# Side-chain swaps in a nanobody against a DoxX family membrane protein

The target, a DoxX family membrane protein from Corynebacterium: MNFLTSAALRVIPGAFILNSGIGKIGMPADASKGIQDFAATGVPAVKEIPSDQFGTVLGWSETALGGALLAPFVPNAAAGAGLTAFSVGLLSLYFADDDNTEEDGIRPSEQGLSLAKDSFLLAIGLGLLVGGLFGGKKKNKKAKKAKKAKKNS

The starting nanobody (VHH): QVQLQESGGGLVQAGGSLRLSCTTSGFTFSGGRSSWFRQAPGEEREFVGAINYKGSTTDYADSVKGRFTISRDNAKNTFYLQMNSLKTEDTAVYYCAKPDFPYYSRTTPFNQYWGQGTQVTVSS

Numbering runs sequentially along each chain and follows no antibody scheme. All structures and binding outcomes here are computed, and none is measured.

The target site has three parts: a helix running from Asp30 to Thr41, an acidic patch of Asp97, Asp98 and Asp99, and a helical stretch from Glu110 to Leu115. In the starting model, the nanobody's CDR3 loop lies along the first helix, CDR2 hydrogen-bonds to the acidic patch, and CDR1 meets Glu110 and Gln111.

Each candidate is built from the incumbent, the best design so far, and compared with it.

## P109L

P109L, compared with the starting design, is predicted to greatly enhance affinity for the target. In CDR3, Pro109 only grazes target Asp30, whereas Leu109 rests against both Asp30 and Ala31. Binder Ser105 also gains a hydrogen bond to target Asp37. Leucine's longer reach and freer backbone may help the loop settle onto the helix. This candidate becomes the incumbent.

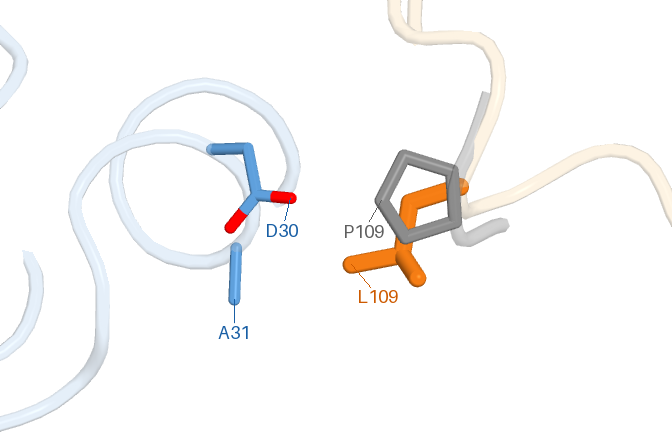
P109L beside target Asp30 and Ala31, with the old side chain in gray, the new one in orange and target residues in blue. In every panel, a dashed line is a polar contact in that particular model; only those that persist from model to model count as bonds in the text.

## G31K + F101T

Introduced into this binder, G31K + F101T is a predicted improvement for binding. Lys31 in CDR1 brushes target Gln111 as the glycine does, and CDR3 position 101 has no steady target contact before or after.

The changes lie elsewhere. Binder Pro102 reaches target Leu115, and binder Ser105 and Thr107 gain contacts with target Gly34, while binder Phe29, Leu109 and Phe110 lose some packing. The loops may be resettling, but neither swap can be credited alone. Both carry forward.

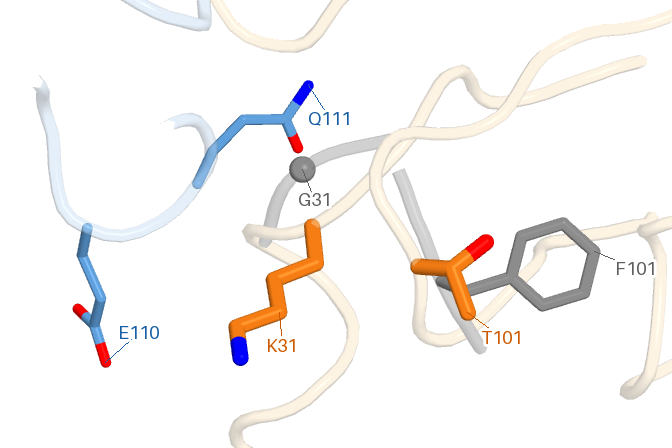
G31K + F101T, shown with target Glu110 and Gln111.

## R33N + P102E

The predicted effect of R33N + P102E is that binding gets much weaker. In the incumbent, Arg33 of CDR1 forms a salt bridge with target Asp97, and Pro102 of CDR3 sits against target Gln111 and Leu115. The candidate cannot be placed reliably on the target. Removing a positive charge and adding a negative one plausibly suits this acidic site poorly. The incumbent stays.

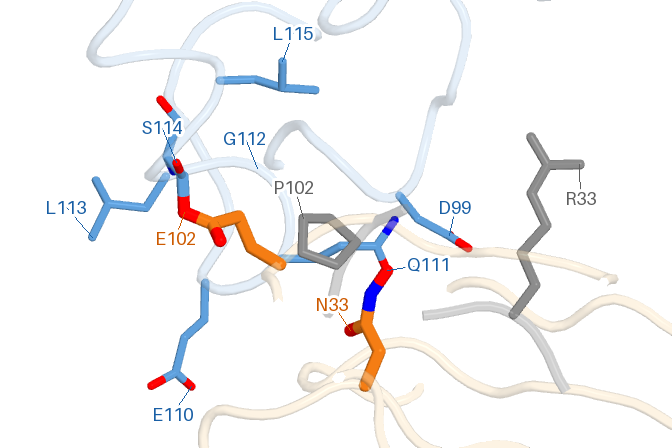
R33N + P102E, shown with target Asp99 and the stretch from Glu110 to Leu115.

## S56R + T107I

S56R + T107I, compared with the incumbent, is predicted to sharply reduce affinity. At CDR2 position 56, a hydrogen bond to target Asp98 becomes a salt bridge. In CDR3, Ile107 keeps threonine's contacts with target Lys33 and Gly34 and adds Asp30.

However, binder Pro102 and Tyr103 lose target Leu115, and binder Ser105 loses its hydrogen bond to the target's Gly34 backbone. The larger side chains may gain local contacts at the expense of the overall fit. Neither is kept.

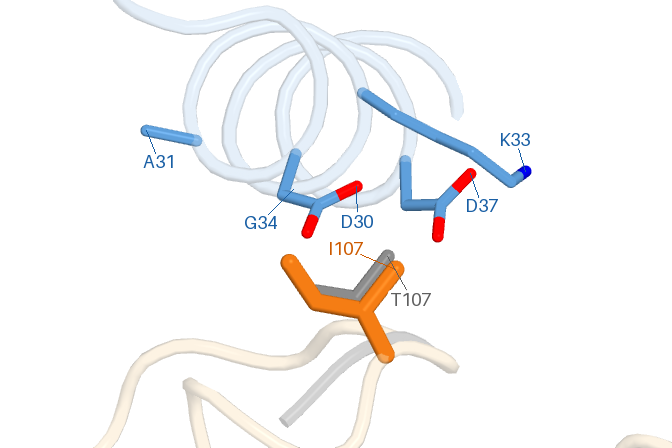
T107I beside target Asp30, Ala31, Lys33, Gly34 and Asp37.

## S30L

Introduced into this binder, S30L is a modelled improvement for binding. Ser30 in CDR1 lightly touches target Gln111, while Leu30 makes no lasting target contact. The benefit therefore seems indirect: neighboring Phe29 now packs against target Glu110 and Gln111, and binder Lys31 against Gln111, although binder Ser105 gives up its hydrogen bond to target Gly34. S30L joins the incumbent.

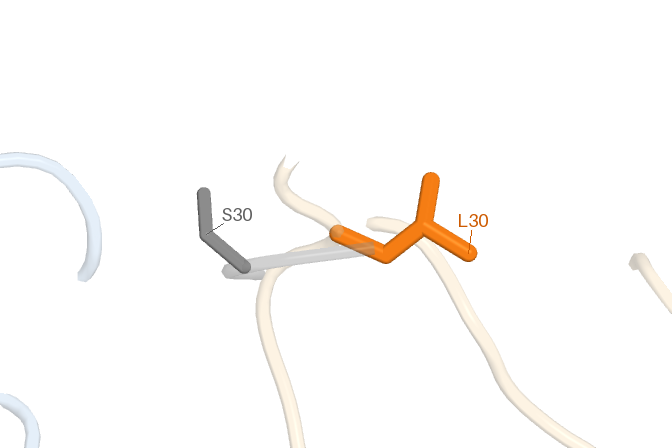
S30L, with no target residue near enough to draw.

## R106L

The expected effect of R106L is that binding gets far weaker. Arg106 in CDR3 hydrogen-bonds through its backbone to target Asp37. With leucine, the nanobody adopts a different pose, in which this backbone bonds to target Lys24 and the side chain meets target Leu90. A backbone bond does not explain a need for arginine, though its charge may favor the acidic site. The swap is dropped.

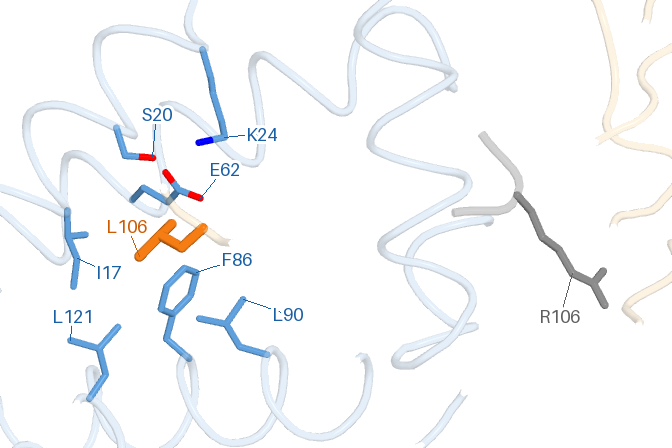
R106L, with the old binder laid onto the new pose, among target residues including Lys24, Phe86 and Leu90.

## N52R

N52R is predicted to lower affinity well below the incumbent's. Asn52 in CDR2 hydrogen-bonds to target Asp97 and Asp98 and leans on Asp99. Arginine turns those bonds into salt bridges and also reaches the backbone of target Ala96. Yet binder Ser56 loses its bond to Asp98, and binder Phe29 and Lys31 come away from target Gln111. The charge is complementary, but the side chain is probably too long for this spot. Asn52 stays.

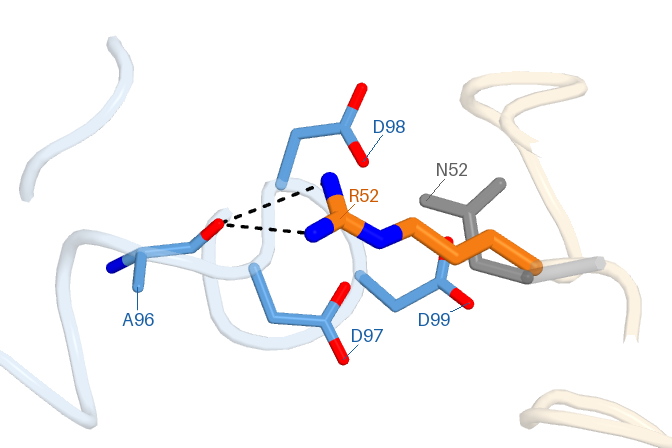
N52R beside target Ala96, Asp97, Asp98 and Asp99.

## R33F

In this binder, R33F is a large predicted setback for binding. The salt bridge from CDR1 to target Asp97 gives way to a glancing touch, and binder Phe29 and Lys31 lose their packing around target Glu110 and Gln111. An uncharged ring cannot replace an ion pair, which likely accounts for part of the loss. The incumbent keeps Arg33.

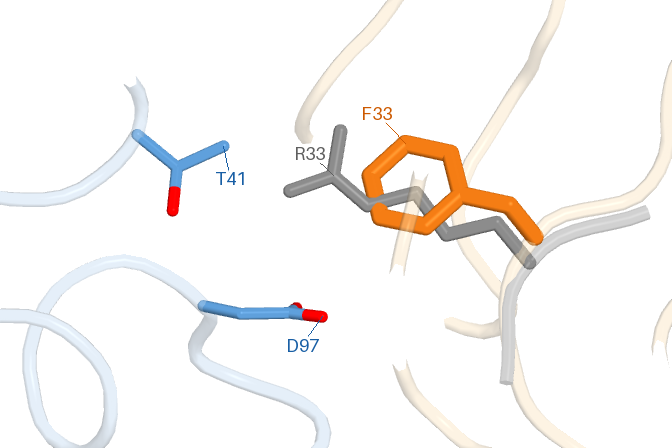
R33F beside target Thr41 and Asp97.

## K31T

With K31T, binding is predicted to get much weaker. Both lysine and threonine pack against target Gln111, but in the candidate, binder Phe29 no longer does. The short, branched threonine may alter the shape of CDR1, and it removes a positive charge near target Glu110. The contacts alone do not explain so large a drop. Lys31 remains.

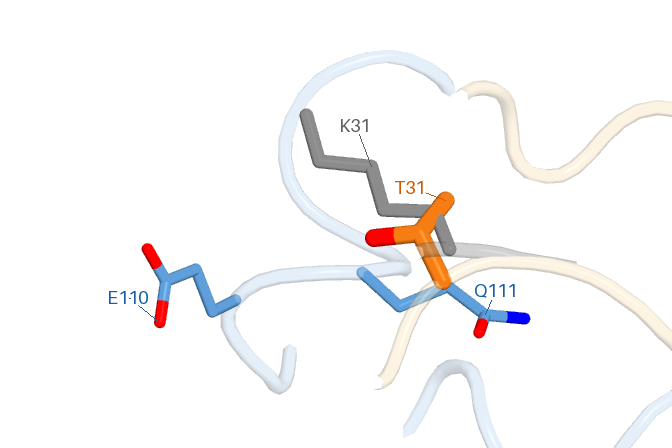
K31T beside target Glu110 and Gln111.

## S56T

S56T, compared with the incumbent, is predicted to preserve affinity for the target. Threonine retains the hydroxyl group and the hydrogen bond from CDR2 to target Asp98, and adds packing against that residue. Meanwhile, binder Phe29 loses contact with target Glu110. The gain and loss may roughly cancel, and the incumbent keeps Ser56.

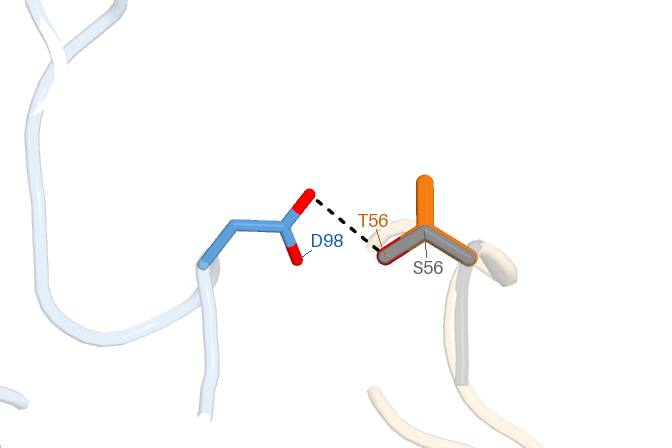
S56T beside target Asp98.

## T107Y

Introduced into CDR3, T107Y is a major computed setback for binding. Thr107 lies against target Lys33, and with tyrosine there, no dependable model of the complex emerges. The ring may be too bulky so close to the helix, though there are no new contacts to check this against. The swap is not kept.

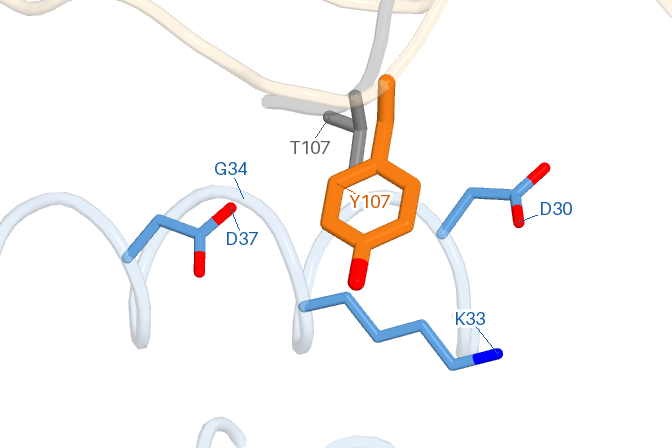
T107Y, shown with target Asp30, Lys33, Gly34 and Asp37.

## K31H + L109W

The modelled effect of K31H + L109W is that binding gets much weaker. In CDR1, lysine's packing against target Gln111 fades to faint histidine contacts with Glu110 and Gln111. In CDR3, Trp109 covers target Ala31 and Gly34 as leucine does, and adds Asp30.

Binder Phe110 gains target Gly34, but binder Pro102 and Tyr103 lose target Leu115, and binder Phe29 loses Gln111. Contact seems to shift toward one helix and away from the other, and either swap could be responsible. The incumbent stands.

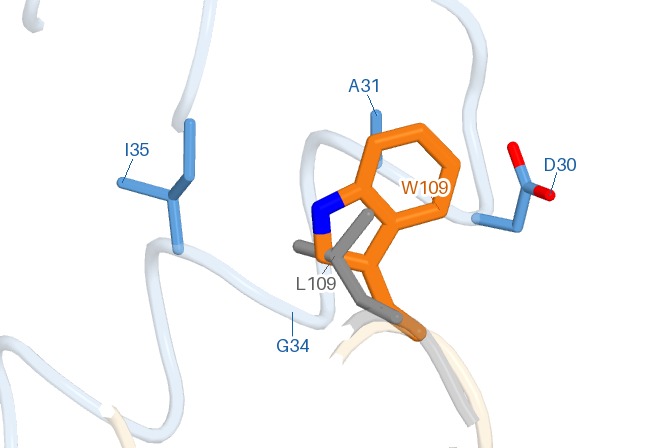
L109W beside target Asp30, Ala31, Gly34 and Ile35.

## S105H

S105H, set against the incumbent, is predicted to greatly reduce affinity. Ser105 in CDR3 nestles against target Gly34 and Asp37 and hydrogen-bonds to the latter. The histidine candidate has no trustworthy bound position. A glycine in a helix lets a partner come very close, so there is probably room for a hydroxyl here but not for a ring. Ser105 stays.

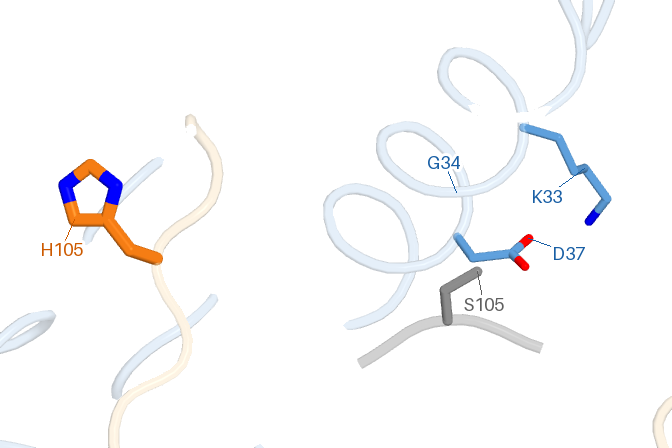
S105H, laid onto the earlier design's pose, beside target Lys33, Gly34 and Asp37.

## G32Y

In this binder, G32Y is a severe predicted setback for binding. Gly32 in CDR1 makes a backbone hydrogen bond to target Gln111, and tyrosine replaces that bond with packing. Binder Phe29 also loses Gln111, while binder Ser105 trades packing against target Asp37 for a bond to the Gly34 backbone. The added side chain may hold CDR1's backbone away from its partner. The swap is discarded.

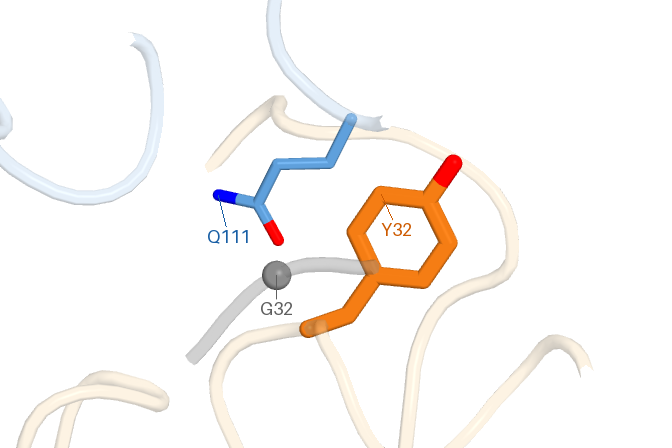
G32Y beside target Gln111.

## G32L

The predicted effect of G32L is that binding gets far weaker. Leucine also touches target Gln111 at the cost of the backbone hydrogen bond, and binder Phe29 and Lys31 lose their packing on that helix. Aromatic and aliphatic side chains remove the same bond, which suggests that this position depends on glycine's small size or backbone freedom. Gly32 remains.

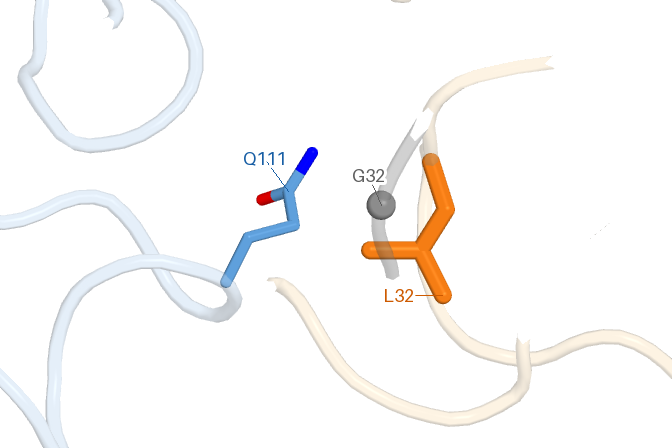
G32L beside target Gln111.

## R33Q + T107I

R33Q + T107I, compared with the incumbent, is predicted to reduce affinity steeply. The swaps replace binder Arg33, which pairs with target Asp97, and binder Thr107, which rests on target Lys33. The resulting complex is too uncertain for its contacts to be read. Loss of the salt bridge would fit the other swaps at binder position 33, but Ile107 may also contribute. Neither is carried forward.

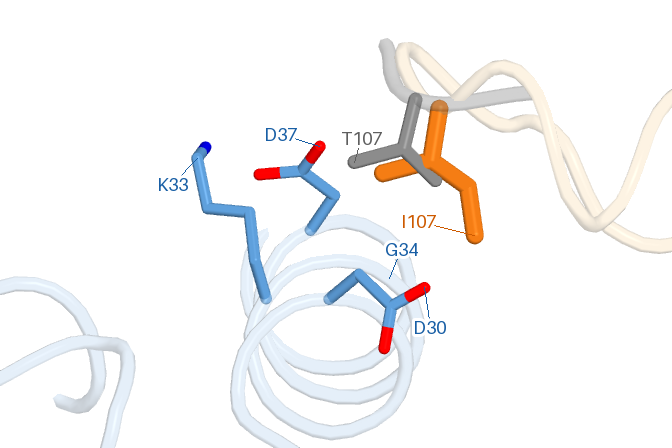
T107I, laid onto the earlier design's pose, beside target Asp30, Lys33, Gly34 and Asp37.

## S30L + G31K + F101T + P109L

The best design overall carries these four swaps and is predicted to bind far more strongly than the start.

Its sequence: QVQLQESGGGLVQAGGSLRLSCTTSGFTFLKGRSSWFRQAPGEEREFVGAINYKGSTTDYADSVKGRFTISRDNAKNTFYLQMNSLKTEDTAVYYCAKPDTPYYSRTTLFNQYWGQGTQVTVSS

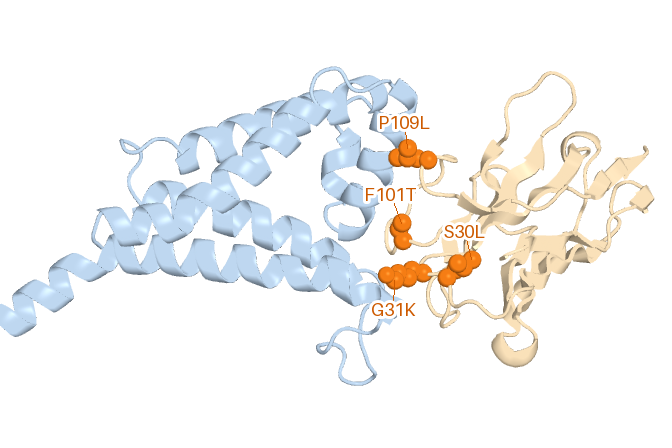
The whole final complex, with the target in pale blue, the binder in pale orange and the side chains that differ from the start as orange spheres.

## What this target wants from a binder

At the acidic patch, the predictions favor positive charges and hydrogen-bond donors of the right length. Binder Arg33 pairs with target Asp97, and binder Tyr53 and Lys54 hold target Asp99 through their backbones. Compact polar side chains complete the network: asparagine at binder position 52, and serine or threonine at 56.

Around target Glu110 and Gln111, they favor binder Phe29, Lys31 and a glycine at 32, with Leu30 apparently helping indirectly. Binder Pro102 and Tyr103 cover target Leu115.

Along the helix from target Asp30 to Thr41, they favor small hydroxyl side chains at binder positions 105 and 107, arginine at 106 and leucine at 109, with binder Tyr103 and the Tyr104 backbone engaging target Phe38.

The models argue against bulk at binder positions 32, 52, 105 and 107, and against removing the positive charges at 31, 33 and 106. An extra salt bridge or broader packing can accompany weaker predicted binding when contacts elsewhere are lost, so judge each swap across the whole interface.